# Reading a binder interface on a BON domain, edit by edit

A tryptophan is the landmark of this site. It sits on a helix of the target, a BON domain-containing protein from unclassified Streptomyces, and offers a broad aromatic face beside a small valine- and glycine-rich strand. The binder is a 69-residue minibinder. Poses and binding changes alike come from a structure-prediction model; nothing here has been tested at the bench.

Target sequence: MAQGGTDEEIRRQVTDEVLVGALGLSCEAVTVFVRDGVVTLKGRLERRSDIPPAIRSAWRVEGAVGVVNGLTFDVDDCRQDEPRPVGRPVHGPLA

Starting design: SRLIVILTLRARVKSKEDYYRKAKELGDILFKEMEKYEKDYIIYDVSIAPSLKDGLLTFRMIMKMIKKN

The tryptophan is target Trp59. In the starting model, the binder's first helix lays Phe31 against it, along with target Ile55 and Arg56, while binder Lys24 and Asp28 hydrogen-bond around it. The binder's second strand runs beside target Val67, with Ile48 paired to it backbone to backbone. Binder Pro50 and Tyr20 cover target Val65, and binder Glu38 forms a salt bridge with target Arg56.

Each step below edits the running best, and only an edit that is predicted to improve binding is carried forward. Try guessing each outcome before reading on.

## Step 1: Arg2Leu + Ile43Val

Binder Arg2, in a loop, sits near target Arg79, a pairing of like charges. Ile43, on strand 2, only grazes target Pro52. The edits make the first residue neutral and greasy and trim the second slightly.

Predicted binding is essentially unchanged, so the start remains the running best. Leu2 finds no lasting partner, Val43 still grazes Pro52, and the pose moves somewhat. Removing a charge clash probably gains little when nothing replaces it.

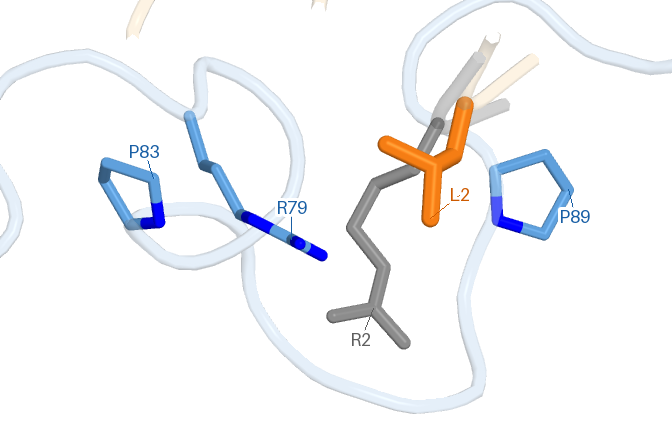
Arg2Leu near target Arg79, Pro83 and Pro89, with the old side chain in gray, the new one in orange and the target's residues in blue. The close-ups each come from a single predicted structure, whose polar contacts are dashed; only those that persist from model to model count as bonds in the text.

## Step 2: Tyr44Pro + Pro50Arg

Both residues are on binder strand 2. Tyr44 rests on target Arg48 and Cys78, and Pro50 on target Val38 and Val65. One edit removes an aromatic ring; the other puts a long, charged chain where a compact apolar one was.

The pair is predicted to impair binding severely, and the running best stays. The model no longer settles on a reliable pose, so there are no new contacts to read. A likely reason is the loss of apolar contact at both places, though the two edits can't be separated.

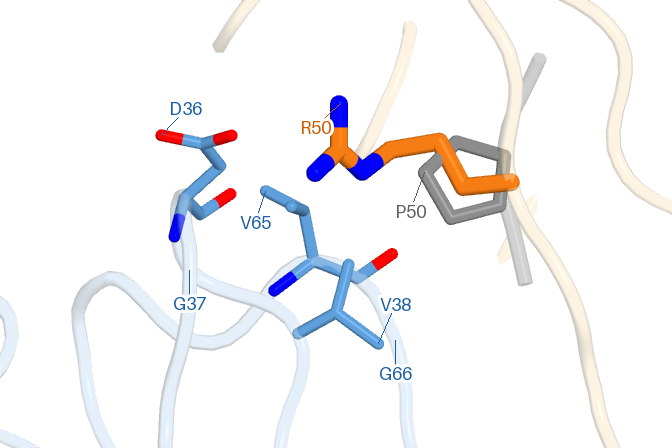
Pro50Arg, laid onto the earlier design's pose, near target Asp36, Gly37, Val38, Val65 and Gly66.

## Step 3: Ile48Met + Ile66Thr

Binder Ile48, in the middle of strand 2, lies against target Trp59, Gly66 and Val67, and its backbone pairs with that of Val67. Ile66, on strand 3, makes only slight contact with target Cys78 and Asp81. The edits bring in a longer, flexible apolar chain and a smaller polar one.

This pair is predicted to improve binding and becomes the running best. Met48 keeps its place on Trp59 and its backbone pairing, but gives up the side-chain packing on Gly66 and Val67. Thr66 lightly touches Cys78 and Gln80. Methionine's flexibility may suit the flat tryptophan, but the gain belongs to the pair.

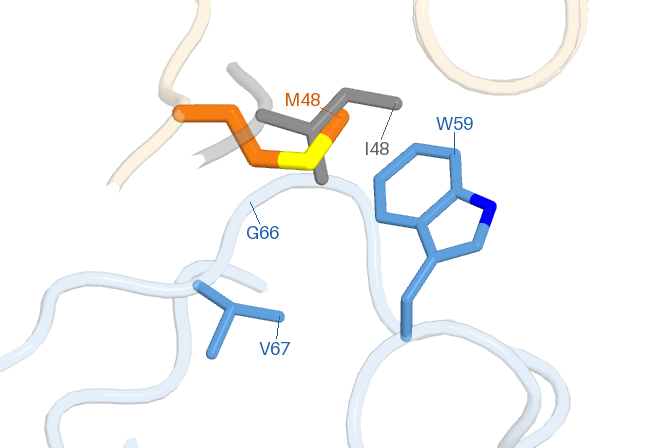
Ile48Met beside target Trp59, Gly66 and Val67.

## Step 4: Gly27Trp + Asn69Lys

Gly27 is on the binder's first helix, just within reach of target Trp59. Asn69, at the chain's end, lightly touches target Gln80. The edits swap the smallest residue for the largest, and a neutral side chain for a positive one.

Binding is predicted to be impaired by a large margin, and the running best holds. No dependable pose remains to show where the new side chains go. Trp27 is probably too bulky for a spot where the helix passes close to the target, although Lys69 came along and its share is unknown.

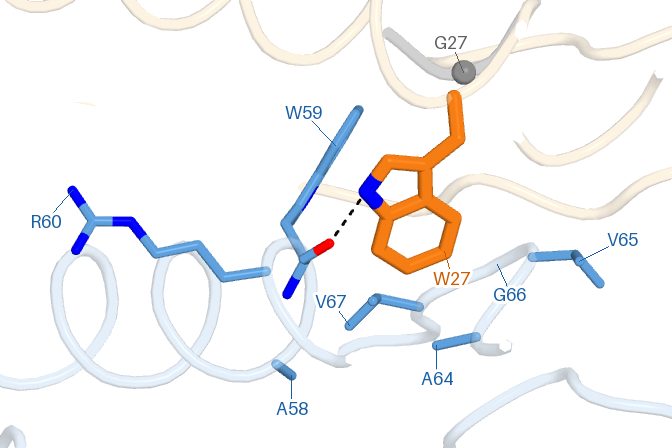
Gly27Trp near target Ala58, Trp59, Arg60, Ala64, Val65, Gly66 and Val67.

## Step 5: Ile43Asn + Met48Arg

Binder Ile43 still only skims target Pro52. Met48 covers target Trp59 and pairs through its backbone with Val67. Both edits replace apolar side chains on strand 2, one with a polar amide and one with a positive charge.

The model predicts a large loss of binding, so neither edit is kept. The docked arrangement itself becomes unreliable. A charge amid the apolar contacts at position 48 is a plausible cause, but Asn43 may contribute too.

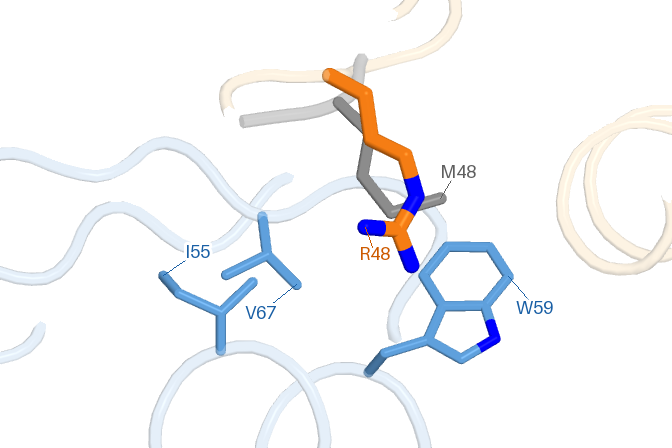
Met48Arg, laid onto the earlier design's pose, near target Ile55, Trp59 and Val67.

## Step 6: Ile6Phe + Pro50Asp

Binder Ile6, on strand 1, has no lasting contact with the target. Pro50 rests on target Val65. Here the first residue becomes larger and aromatic, while the second becomes acidic.

Together they are predicted to impair binding, clearly though less drastically than in the previous step, and the running best is kept. The pose shifts. Phe6 gains a backbone-to-backbone hydrogen bond with target Arg88, but Asp50 merely grazes Val65, and strand 2 loses both the Met48 pairing with Val67 and the hydrogen bond from Ser47 to the backbone of target Asn69. An acid is a poor match for a valine, which may explain part of the loss.

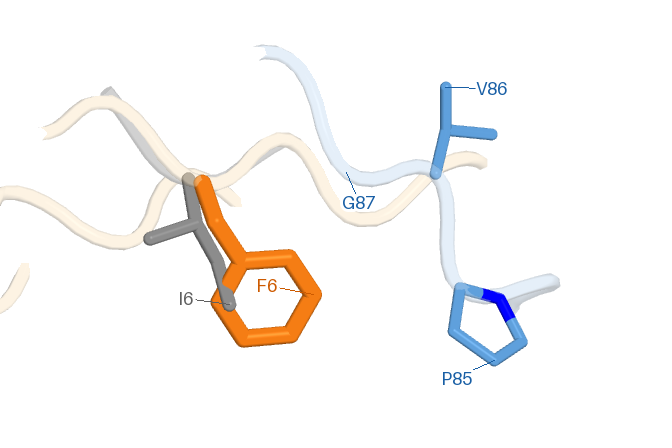
Ile6Phe near target Pro85, Val86 and Gly87, with the old binder laid onto the new pose.

## Step 7: Asp45Glu + Thr58Ile

Binder Asp45, on strand 2, hydrogen-bonds with target Asn69. Thr58, on strand 3, has no lasting contact with the target. The first edit keeps the negative charge on a longer arm; the second trades a polar side chain for an apolar one.

The pair is predicted to improve binding, and both edits are carried forward. Glu45 keeps the bond with Asn69 and adds a salt bridge with target Arg48, while Met48 now also packs against Val67. Ile58 still touches nothing on the target. The extra reach toward a positive charge is a reasonable explanation, but Ile58 could also matter within the binder.

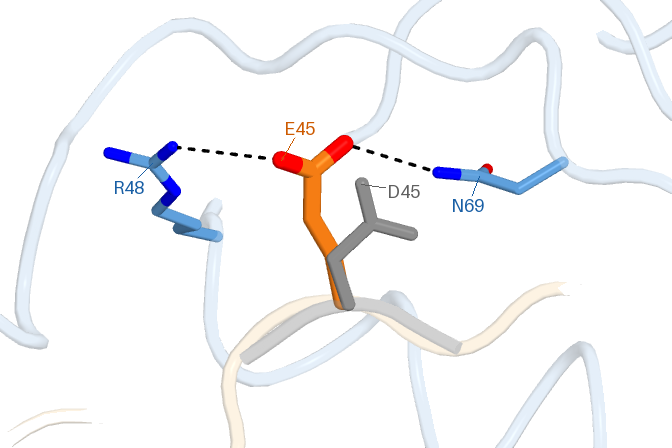
Asp45Glu beside target Arg48 and Asn69.

## Step 8: Phe31Ala + Ile43Asn

Phe31, on the binder's first helix, lies against target Arg56 and Trp59. Ile43 lightly touches target Pro52. The edits cut the aromatic ring back to a methyl group and make position 43 polar.

Predicted binding drops sharply, and the running best is unchanged. The complex loses its well-defined pose. Losing an aromatic surface next to Trp59 would be expected to hurt, but Asn43 is present here as well, so the blame stays shared.

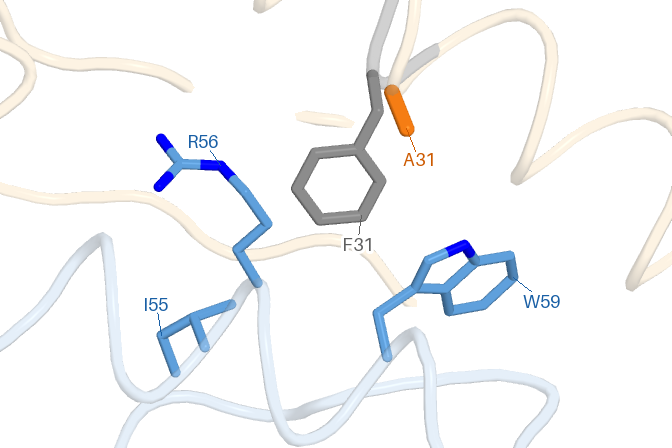
Phe31Ala near target Ile55, Arg56 and Trp59.

## Step 9: Arg2Asp + Ala49Val

In the running best, binder Arg2 forms a salt bridge with target Asp76 but also lies near the like-charged Arg48 of the target. Ala49, on strand 2, grazes target Gly66 and Val68. The edits reverse a charge and add a little apolar bulk.

No real change in binding is predicted, so the edits are dropped. Asp2 now forms a salt bridge with target Arg79, and Val49 just reaches Val68. Tyr19 newly packs on Val65, and Met48 and Pro50 on Gly66. With both acidic and basic target residues nearby, either charge can find a partner, which may be why the swap evens out.

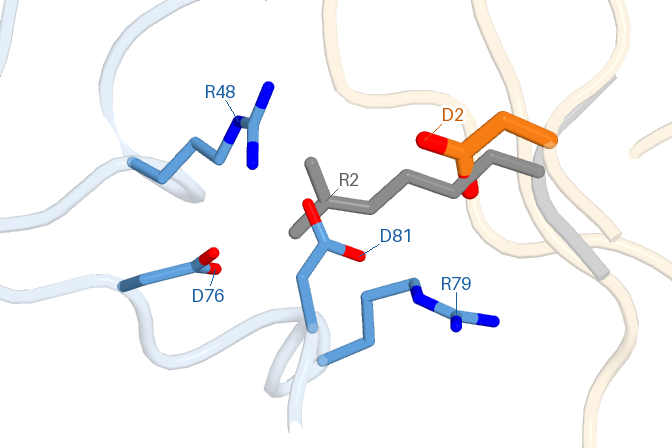
Arg2Asp among target Arg48, Asp76, Arg79 and Asp81.

## Step 10: Val46Thr + Phe59Met

Binder Val46, on strand 2, packs on target Pro52 and Ile55. Phe59, on strand 3, rests on target Trp59. One edit adds a hydroxyl at nearly the same size; the other replaces a ring with a flexible apolar chain.

The prediction is a tie, and the running best stays put. Thr46 keeps Ile55 but loses Pro52, and Met59 only skims Trp59 and Val65. Phe31 picks up Ile55 while Met48 lets go of Val67. Threonine's similar size probably limits the cost at position 46.

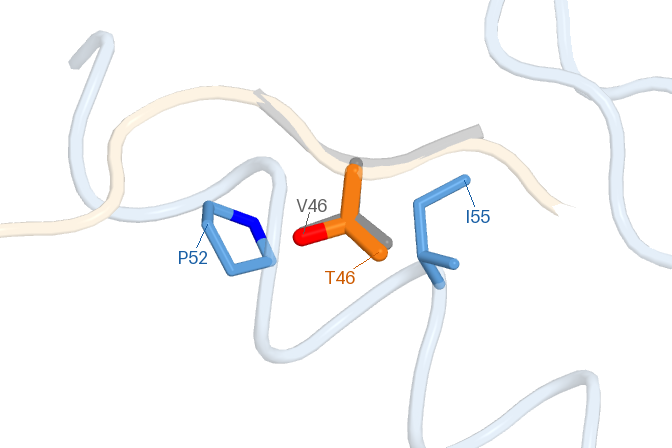
Val46Thr beside target Pro52 and Ile55.

## Step 11: Met34Leu

Met34 is on the binder's first helix and makes no lasting contact with the target. Leucine is also apolar, but branched and less flexible.

Binding is predicted to stay level, and the edit is not kept. Leu34 just reaches target Arg56, and Thr66 elsewhere packs on Gln80. So slight a contact is unlikely to count for much.

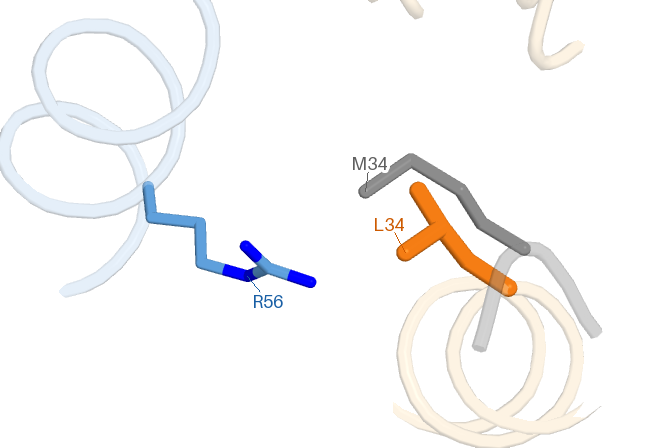
Met34Leu near target Arg56.

## Step 12: Phe59Gln

Here the binder's Phe59, which packs on target Trp59, is edited alone. Glutamine gives up the aromatic ring for a polar amide.

This edit is predicted to improve binding, and it joins the running best. The Gln59 side chain hydrogen-bonds to the backbone of target Val65. Phe31 now packs on Val67, while Met48 loses its packing there. An amide can satisfy exposed backbone in a way a phenyl ring cannot, a likely source of the gain.

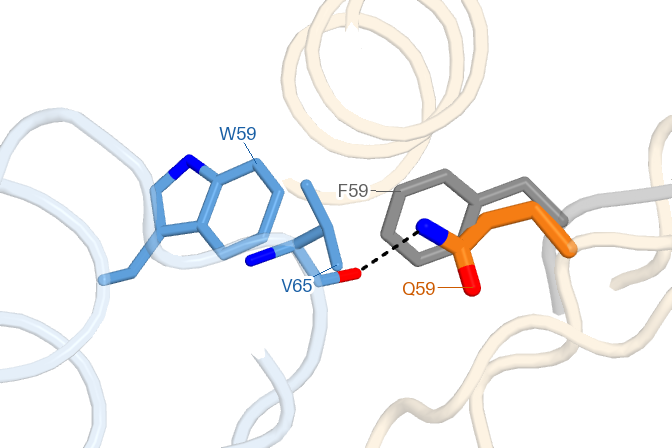
Phe59Gln near target Trp59 and Val65.

## Step 13: Ile43Leu

Binder Ile43 still has only its light touch on target Pro52. Leucine has the same number of atoms, branched differently.

The model sees no meaningful difference, and isoleucine stays. Leu43 touches Pro52 just as lightly. Size and apolar character are both preserved, which probably explains the tie.

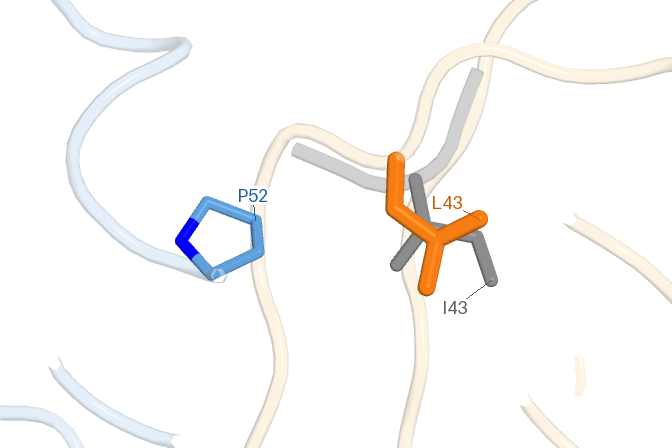
Ile43Leu beside target Pro52.

## Step 14: Lys24Arg + Gln59Glu

Binder Lys24, on the first helix, packs on target Trp59, and its side chain hydrogen-bonds to the backbone of Trp59, Val61 and Ala64. Gln59 bonds to the backbone of Val65. One edit keeps the positive charge; the other turns an amide into an acid of similar size.

Predicted binding holds steady, without a gain to carry forward. Arg24 reproduces every lysine contact, as its matching charge and polarity might suggest. Glu59 only grazes Trp59 and Val65, and Phe31 loses Val67. Since losing the Gln59 bond costs nothing visible here, that bond may not be the whole story behind the previous gain at position 59.

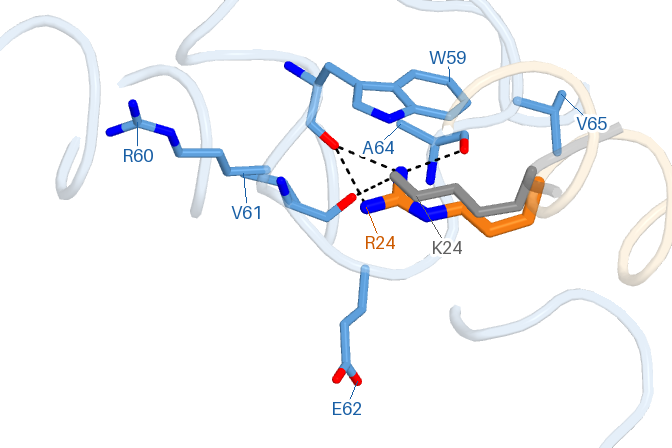
Lys24Arg among target Trp59, Arg60, Val61, Glu62, Ala64 and Val65.

## Step 15: Ile6Leu + Glu17Asp

Neither binder residue has a lasting contact with the target: Ile6 is on strand 1, Glu17 on the first helix. Both edits are conservative, one apolar for apolar and one acid for acid.

The result is a draw, and the running best stands. Both new residues remain without steady contact, though Tyr20 no longer packs on target Asp36. Edits this mild, away from the contacts, would be expected to matter little.

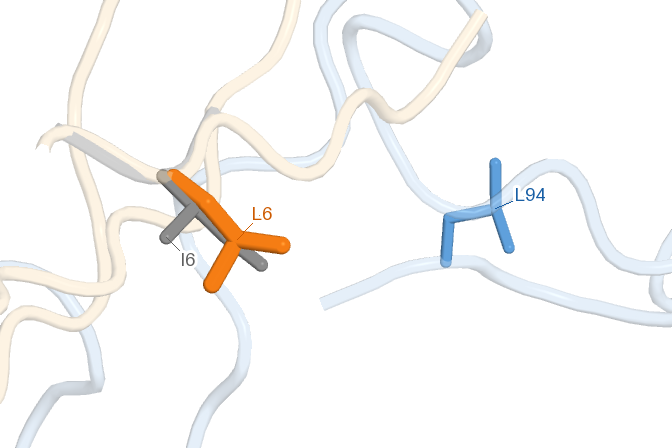
Ile6Leu near target Leu94.

## Step 16: Tyr20Arg

Tyr20, on the binder's first helix, packs on target Gln3, Asp36 and Val65. Arginine trades the ring for a long, positively charged chain.

Binding is predicted to be neither better nor worse, so tyrosine remains. Arg20 keeps Val65 but loses the packing on Gln3 and Asp36. The carbon portion of its chain can still cover a valine, which may be enough.

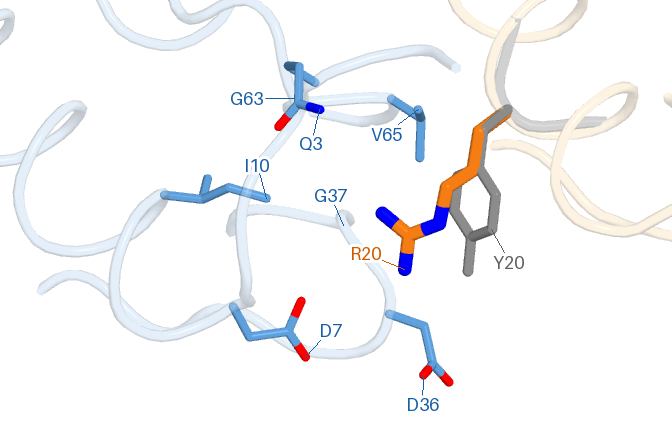
Tyr20Arg among target Gln3, Asp7, Ile10, Asp36, Gly37, Gly63 and Val65.

## Step 17: Ile4Glu + Glu45Asp

Binder Ile4, on strand 1, has no lasting contact with the target. Glu45 now makes only light contact with target Arg48, Ile51, Pro52 and Asn69. The edits add a charge at position 4 and shorten the acid at position 45.

Once more the prediction barely moves, and the running best is retained. Asp45 hydrogen-bonds with Asn69, and Glu4 stays clear of the target. Either acid seems workable at position 45, so the earlier gain there can't be credited to glutamate's length with confidence.

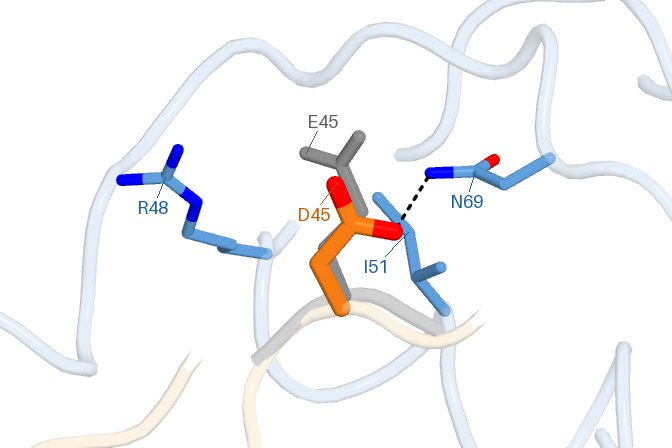
Glu45Asp near target Arg48, Ile51 and Asn69.

## Step 18: Glu17Asp

Binder Glu17, without a steady partner on the target, is shortened by one carbon, this time alone.

Predicted binding is on par with the running best, which does not change. Asp17 also finds no steady partner, so with charge kept and contact absent, a neutral result is unsurprising.

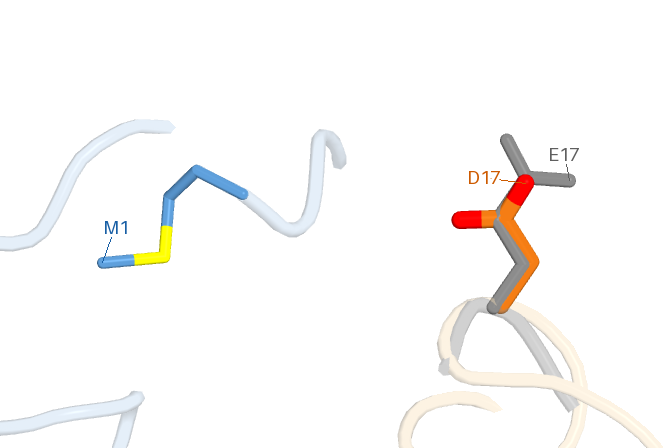
Glu17Asp near target Met1.

## The final design

The overall best is the design from step 12. It carries Asp45Glu, Ile48Met, Thr58Ile, Phe59Gln and Ile66Thr, and its predicted binding is far better than the start's.

Final design: SRLIVILTLRARVKSKEDYYRKAKELGDILFKEMEKYEKDYIIYEVSMAPSLKDGLLIQRMIMKMTKKN

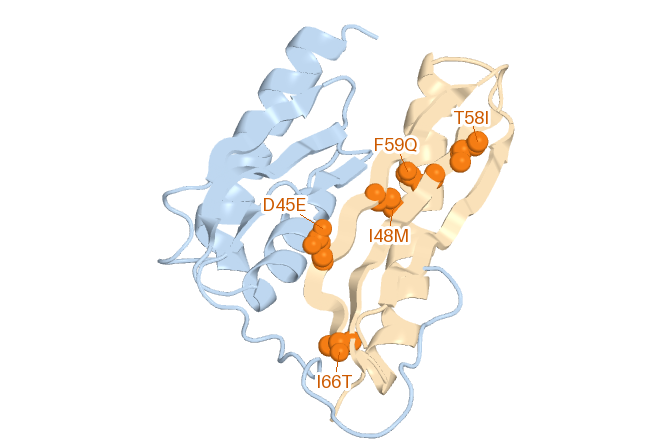
The whole final complex, with the target in pale blue, the binder in pale orange, and the side chains that differ from the start as orange spheres.

## What this target wants from a binder

The predictions favor an apolar surface around target Trp59, ringed by polar groups that reach the backbone. On the binder's first helix, Phe31 supplies the aromatic part; cutting it to alanine goes with a large loss, though alongside Ile43Asn. Position 24 wants a long, positive side chain, and lysine and arginine look interchangeable. Position 27 is best left small, since tryptophan there appears only in a failed pair. Tyr20 is more forgiving, as arginine holds level.

On strand 2, position 48 favors a flexible apolar residue such as methionine, and arginine there is a risk. Position 50 favors proline over target Val65; both charged replacements accompany losses, always with a second edit. Position 43 accepts isoleucine, leucine or valine, while asparagine features in two large losses, never alone. Position 45 suits an acid of either length, near target Arg48 and Asn69.

On strand 3, position 59 gives the cleanest lesson: glutamine, tested alone, is predicted to beat phenylalanine beside the exposed backbone of Val65, and glutamate keeps pace in a paired edit. Positions 2, 17 and 34 change little in any version tried, so they are poor places to look for gains. Above all, avoid placing charge against the target's valines and tryptophan, unless, like Lys24, it can also reach the backbone.